# Reading a minibinder interface on YajD, mutation by mutation

The target is YajD, a putative HNH nuclease from Clostridium beijerinckii; the sequence here may cover just one domain.

Target sequence: MKDTVLLLCRKWVVSIIAIYRKCSICGKKVEQYKKCECEITTRRDSYKEYKKHRQDKDRQRLYSSKTWIRLRDVMYRKFMALCIVCLLKDNKIVNATTVHHVIPTEDDDSRWLDESNLCCVCSRCHQLIHNQYESKNKKEIQNILFGLIKKFEKEYG

Starting minibinder, 67 residues: NKEEIKESNEKLEEFFEALSKYMNKKETKKMAKIIKFAKKESRKNGTVFGAEDLFKVIKEIRKVLKV

Modelled complex:
Amino acid sequence: MKDTVLLLCRKWVVSIIAIYRKCSICGKKVEQYKKCECEITTRRDSYKEYKKHRQDKDRQRLYSSKTWIRLRDVMYRKFMALCIVCLLKDNKIVNATTVHHVIPTEDDDSRWLDESNLCCVCSRCHQLIHNQYESKNKKEIQNILFGLIKKFEKEYG
Amino acid sequence: NKEEIKESNEKLEEFFEALSKYMNKKETKKMAKIIKFAKKESRKNGTVFGAEDLFKVIKEIRKVLKV
């Protein structure tokens, strides 16, 4: 009798308490001790989004710093606000729009303030350089850019 | 050929404007004289601003900036 009542109470308690909850993301009913697919997907997406956001924020902090802005302006002055590729390859005056790291910060962050690793380029040349960085030609292009920096310093320094 | 000289002079003005952002007033005055002289020589000779002229102008500008 006592054991039968306990078994019925256990069924009743399990039936009332443990059947369903609402997913906080999609509102669908799920069993209380199971994860909704939304929760699994959102956890994975949240971790992926956190990693991307952290990388973007670290890069934004680097490039918005007073130290970088001062160095960037020094580099624009050094290269006379000219694209060194257009100047030295084509003998053309083209305004630079960016200061390019020959060795990207992602590859070696110890060189991000190294003047010998920086040059001025226009938007077109910058895009072409980045396309080559995504190819097998990355090292070759970097060597060409270092050569152009040295040529500029020798001819105009 | 007249249009080539005009285009060349416009590019020199764009260069001057861009570089002046990184120069003080005294340096800007000196650079303006260099650019004016280069444009005068281009018109006098009837030639576009070429590689040798560019090299000379850049050398003069670097003297202004490196002083």

The site combines helical target residues, including D73, Y76, R77, L87, E155 and Y156, with loop residues such as M80, L82, N91, I93 and N95. It offers nonpolar side chains to pack against, alongside charged and polar groups.

All structures and changes in binding are computed, not measured. Mutations are always in the binder, and each variant is built on and compared with the best design so far.

## Y22R and F55M

Problem. Do Y22R in helix 1 and F55M in helix 3 compromise recognition of the target?

Solution. Yes, predicted recognition is severely compromised. Binder Y22 packs against target D73 and Y76, and binder F55 against target E155 and Y156. With both rings replaced by flexible chains, no reliable pose emerges. Either loss could be responsible, and the starting design stays.

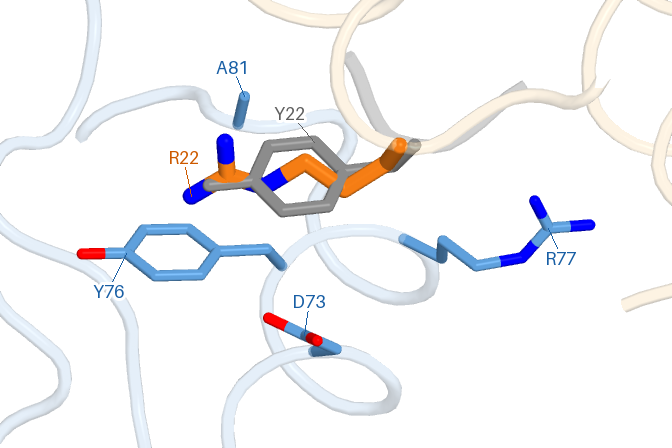
Y22R near target D73, Y76 and R77, with the old side chain gray, the new one orange and the target blue. Here and below, any dashes link polar atoms that lie close in one sampled model; only those that persist from model to model count as bonds in the text.

## K11I and A51F

Problem. Do K11I in helix 1 and A51F in helix 3 improve complementarity with the target?

Solution. Yes, predicted binding improves greatly. Binder K11 only grazes target I93, whereas isoleucine packs against it. F51 keeps alanine's contact with target N91, and binder F55 moves from target Y156 toward L87, N91 and I93. Added nonpolar packing probably helps, though the credit cannot be divided. Both mutations are carried forward.

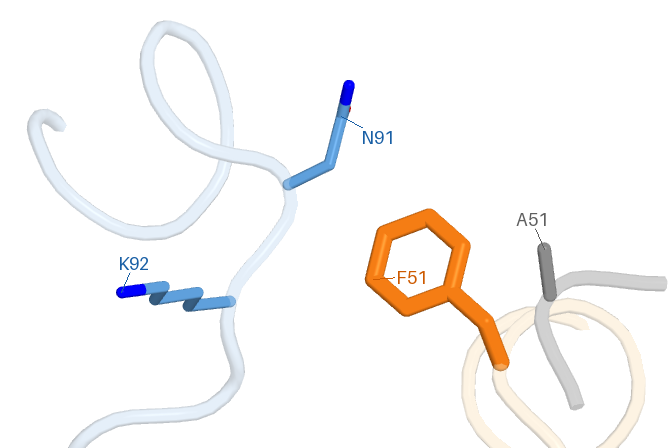
A51F beside target N91 and K92, with the old binder overlaid on the new pose.

## Y22M

Problem. Up, down or flat: how does Y22M in helix 1 affect binding?

Solution. Sharply down, in the prediction. Methionine preserves the contacts with target R77 but loses D73 and Y76. The pose shifts, and binder R62 gives up its hydrogen bond to the backbone of target Y156. A slender chain seems unable to replace the broad ring, so tyrosine stays.

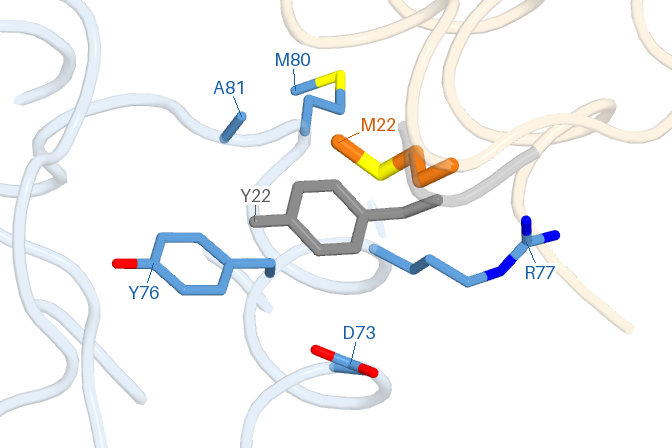
Y22M among target D73, Y76, R77 and M80.

## I58Y

Problem. Consider I58Y in helix 3. Does it raise, lower or preserve binding?

Solution. It lowers predicted binding greatly. Binder I58 sits against target M80, L82 and I93; tyrosine reaches only M80. Binder R62 also loses its contact with target M80 and its bond to Y156. The large, polar-tipped ring probably fits this nonpolar patch poorly, and it is dropped.

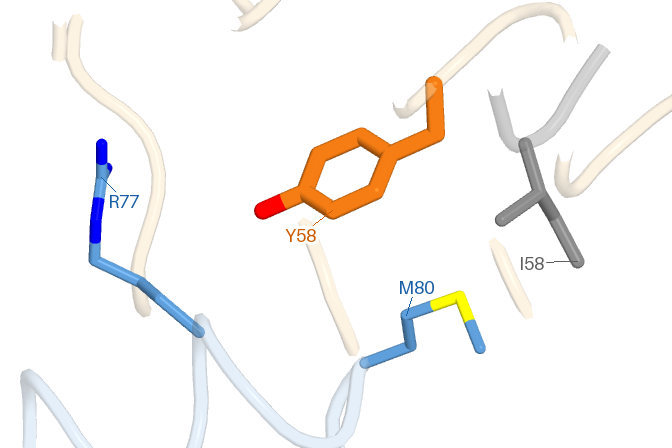
I58Y near target R77 and M80, with the old binder overlaid on the new pose.

## L65V

Problem. What happens to binding with L65V, in the loop after helix 3?

Solution. Nothing really; the prediction is roughly unchanged. Like leucine, valine packs on target R77 and hydrogen-bonds to it through the binder's backbone, which a shorter side chain can still offer. Binder F55 loses target L87 at little apparent cost. Leucine is retained.

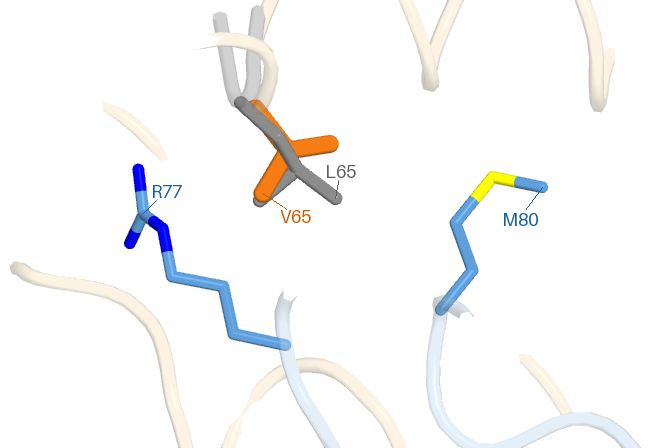
L65V next to target R77 and M80.

## Y22F and E27A

Problem. Do Y22F in helix 1 and E27A in helix 2 compromise recognition?

Solution. Yes, predicted recognition suffers badly, with no dependable pose. Phenylalanine keeps a ring for target D73, Y76 and R77 but lacks the hydroxyl, while alanine cannot make binder E27's salt bridge to target R77. The pair cannot show which loss matters more, and neither mutation is kept.

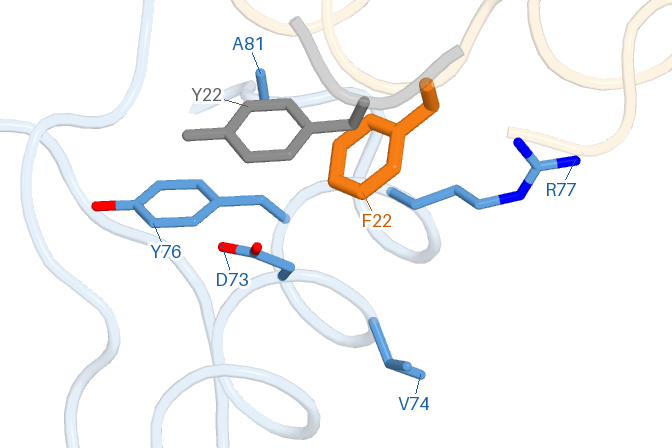
Y22F overlaid on the earlier pose, near target D73, Y76 and R77.

## I11M

Problem. Does I11M in helix 1 improve complementarity?

Solution. No, predicted binding worsens greatly. Methionine still packs on target I93, and binder F15 joins it there. However, binder I58 loses I93, and binder E14's backbone loses its hydrogen bond to target N95. Branched isoleucine may hold this edge more precisely than a flexible chain, and it stays.

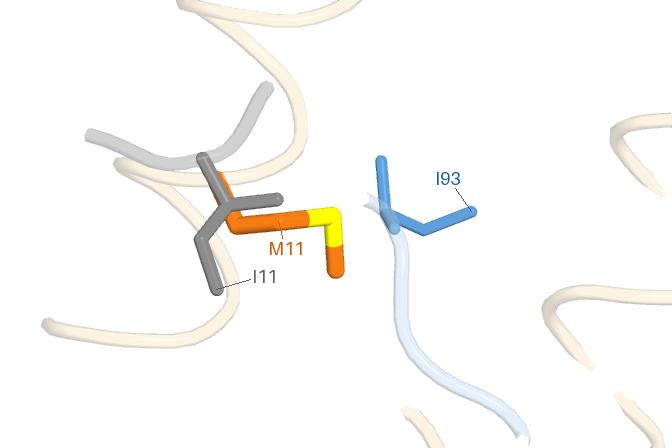
I11M beside target I93.

## E27L and I58L

Problem. Up, down or flat: how do E27L in helix 2 and I58L in helix 3 affect binding?

Solution. Far down, as modelled, and the pose becomes uncertain. Leucine at 27 cannot pair with the charge of target R77; at 58 it changes the branching against target M80, L82 and I93. The lost charge is the more drastic change, though it is not isolated here. Both are discarded.

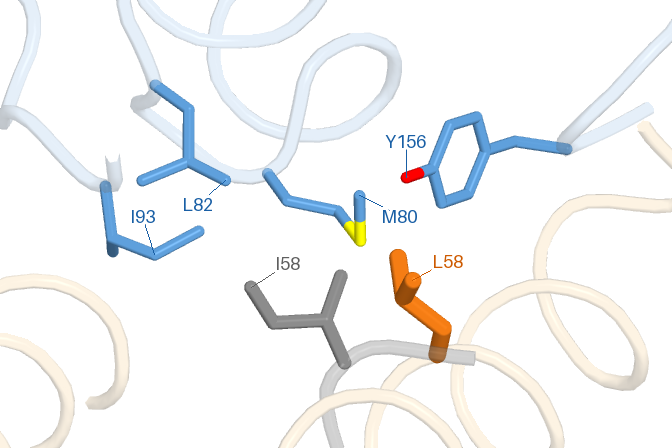
I58L overlaid on the earlier pose, near target M80, L82 and I93.

## F55P and K66M

Problem. Consider F55P in helix 3 and K66M in the following loop. Do they raise, lower or preserve binding?

Solution. They lower predicted binding. Binder F55 covers target L87, N91 and I93, whereas proline merely brushes target Y156 and may distort the helix. Methionine loses binder K66's packing and hydrogen bond with target G157. Either could explain the decline, and neither is kept.

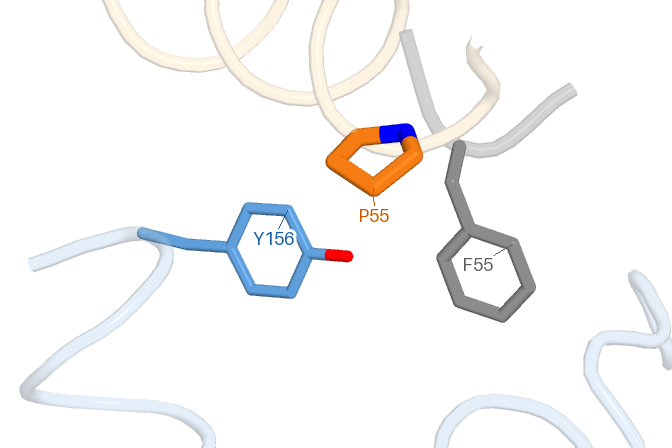
F55P near target Y156, with the old binder overlaid on the new pose.

## E10R and L65Y

Problem. What happens to binding with E10R in helix 1 and L65Y in the terminal loop?

Solution. It is predicted to improve. Binder Y65 still packs on target R77 and now hydrogen-bonds to that residue's backbone. Binder M23 and K66 also gain contacts with R77, and binder V67 with target K78. Position 10 makes no lasting contact either way, so tyrosine is the likelier contributor, though it is not tested alone. Both are carried forward.

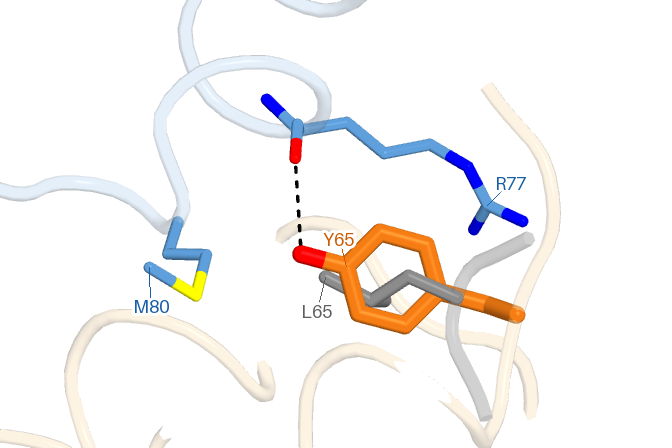
L65Y beside target R77 and M80.

## I58L

Problem. Does I58L alone, in helix 3, compromise recognition?

Solution. No, predicted recognition is essentially unaffected. Leucine keeps target I93 and trades M80 for L82, so a similarly sized aliphatic chain appears adequate. This points toward E27L in the earlier pair, although the surrounding design has since changed. Isoleucine stays.

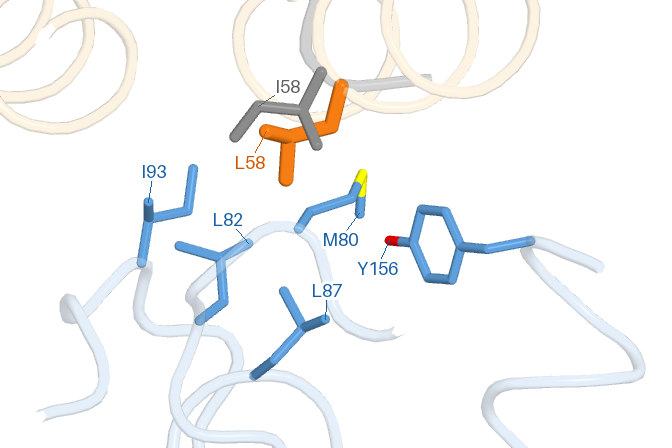
I58L among target M80, L82, I93 and Y156.

## I58L and R62M

Problem. Do I58L and R62M, both in helix 3, improve complementarity?

Solution. No, predicted binding is much worse. Binder R62 packs on target M80 and Y156 and hydrogen-bonds to the Y156 backbone. The variant adopts another pose, with M62 against target C9 and L58 making no steady contact. Since I58L alone is tolerated, suspicion falls on R62M. Neither is adopted.

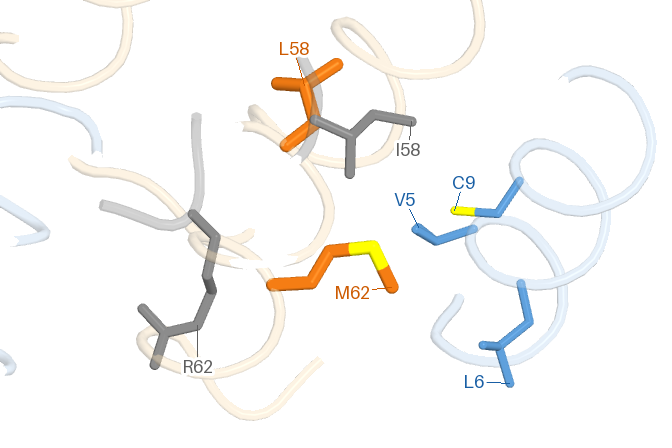
R62M and I58L with target V5, L6 and C9, the old binder overlaid on the new pose.

## Y22E

Problem. Up, down or flat: how does Y22E in helix 1 affect binding?

Solution. Steeply down, by prediction, with no trustworthy pose. Glutamate removes the ring that rests on target D73 and Y76, and could repel D73. As uncharged methionine also fares badly, lost packing is the simpler shared explanation. Tyrosine remains.

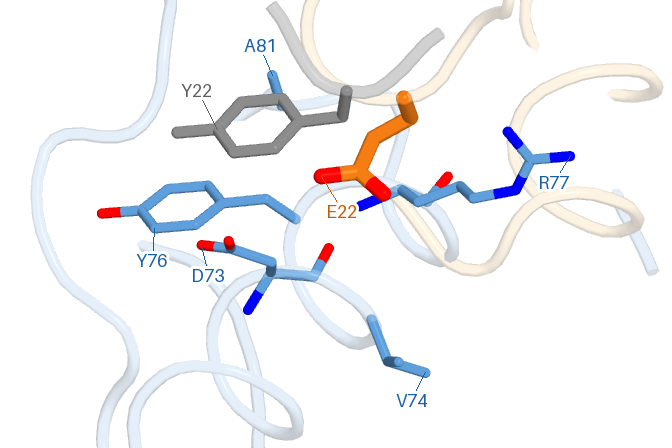
Y22E overlaid on the earlier pose, near target D73, Y76 and R77.

## R62M

Problem. Consider R62M alone, in helix 3. Does it raise, lower or preserve binding?

Solution. It lowers predicted binding drastically, leaving no convincing pose. Methionine could mimic arginine's nonpolar stem against target M80 and Y156, but its side chain cannot donate the hydrogen bond to the Y156 backbone. That polar anchor therefore seems important, and arginine stays.

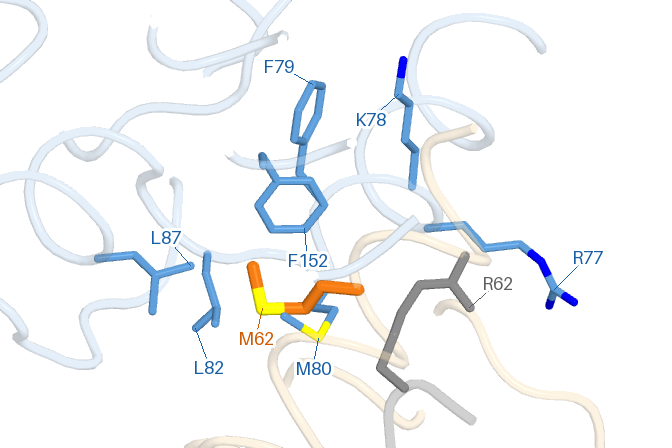
R62M overlaid on the earlier pose, near target K78, M80 and L82.

## F55Q

Problem. What happens to binding with F55Q in helix 3?

Solution. The prediction improves. Glutamine leaves phenylalanine's partners, target L87, N91 and I93, to pack on and hydrogen-bond with target Y156. Binder F51 takes over L87 and I93, and binder I58 gains target L82, although binder R62 stops packing on Y156. The design apparently gains a polar bond while keeping the nonpolar patch covered. Q55 is carried forward.

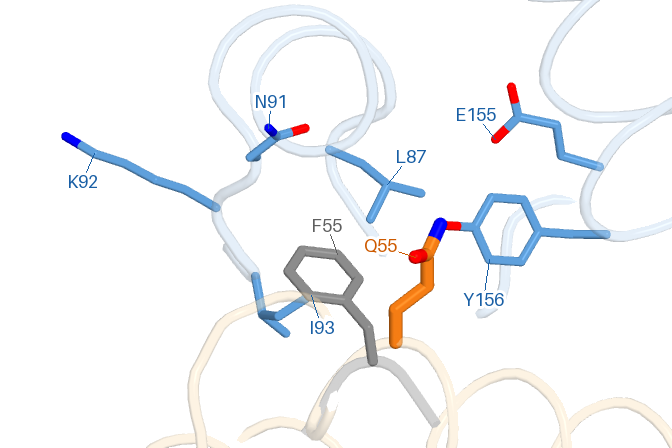
F55Q among target L87, N91, I93 and Y156.

## E27R

Problem. Does E27R in helix 2 compromise recognition?

Solution. Yes, predicted recognition is heavily compromised. The salt bridge to target R77 disappears, and arginine, now of like charge, finds no stable partner. Some packing appears elsewhere, but binder Q55 loses its bond to target Y156, and binder I58 loses target L82 and I93. Alongside the alanine and leucine variants, this suggests that the negative charge matters. E27 stays.

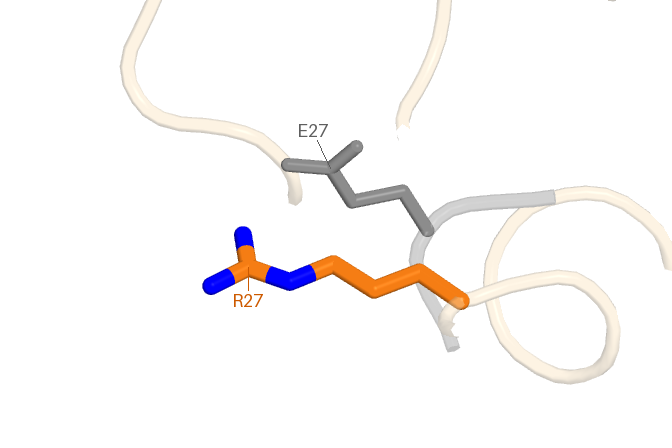
E27R with the old binder overlaid on the new pose and no target residue close enough to draw.

## I61V

Problem. Does I61V in helix 3 improve complementarity?

Solution. No, predicted binding is about the same. The shorter valine loses isoleucine's contact with target M80, and binder I58 loses target L82 and I93. The contacts do not explain why this costs so little. Isoleucine is retained.

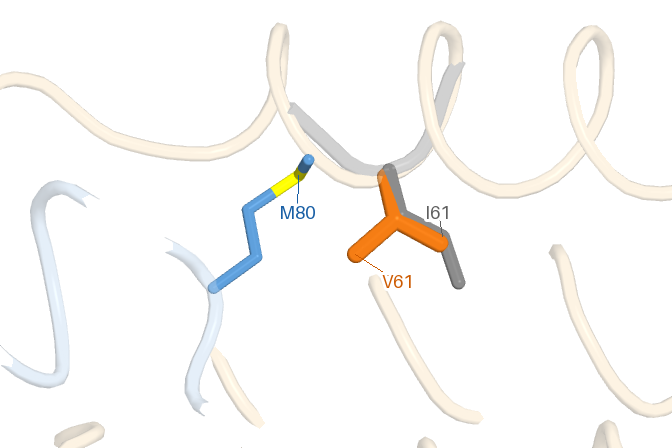
I61V beside target M80.

## F15A and Q55R

Problem. Up, down or flat: how do F15A in helix 1 and Q55R in helix 3 affect binding?

Solution. Down, in the prediction. Alanine gives up packing on target M80 and L82, making only a backbone bond to target N95. Arginine trades target Y156 for a salt bridge with E155. Binder I11, E14 and A18 lose contacts too. The new bonds seem insufficient compensation, but neither mutation can be singled out, and both are dropped.

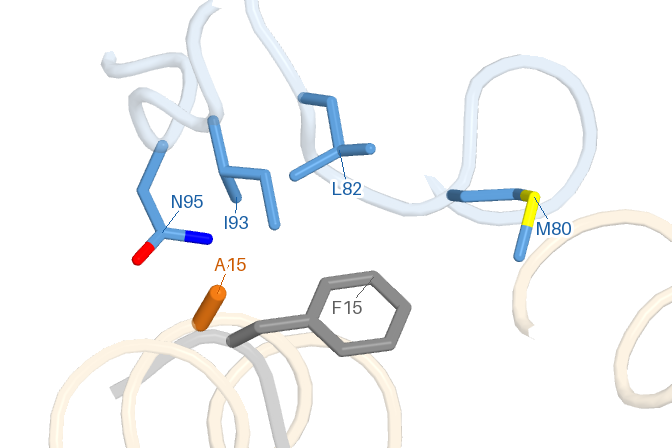
F15A near target M80, L82, I93 and N95.

## M23F and I58T

Problem. Consider M23F in the loop after helix 1 and I58T in helix 3. Do they raise, lower or preserve binding?

Solution. They lower predicted binding greatly. Phenylalanine packs on target R77 as methionine does, while threonine keeps target M80 and Y156 but loses L82 and I93. Hydrogen bonds from binder Q55 and K66 also vanish. A small polar residue plausibly suits the nonpolar patch poorly, though M23F may contribute. Neither is kept.

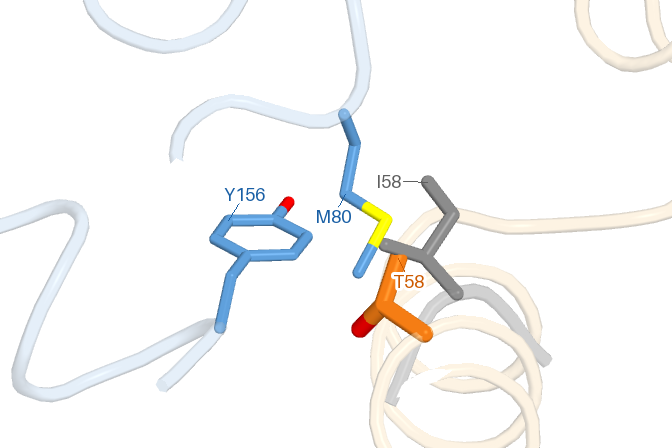
I58T near target M80 and Y156, with the old binder overlaid on the new pose.

## What this target wants

The best design overall carries E10R, K11I, A51F, F55Q and L65Y. It is predicted to bind far better than the start, with a confidently modelled interface.

Final sequence: NKEEIKESNRILEEFFEALSKYMNKKETKKMAKIIKFAKKESRKNGTVFGFEDLQKVIKEIRKVYKV

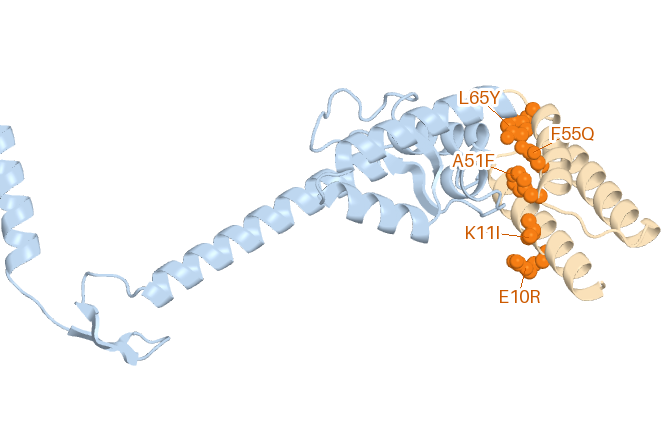
The final complex, with the target pale blue, the binder pale orange and side chains that differ from the start as orange spheres.

The predictions favor nonpolar cover over target M80, L82, L87 and I93: isoleucine at binder position 11, isoleucine or leucine at 58, and phenylalanine at 15 and 51, although those rings are tested only in paired mutations.

Around that patch, they favor binder Y22 against target D73 and Y76, an acidic E27 opposite target R77, and binder Q55 and R62 hydrogen-bonding to target Y156. Binder Y65 probably helps at R77, while position 61 tolerates valine.

They argue against removing the ring at 22, the negative charge at 27 or the arginine at 62, and against methionine at 11 or tyrosine at 58. Proline at 55 and threonine at 58 are also suspect, though neither is tested alone.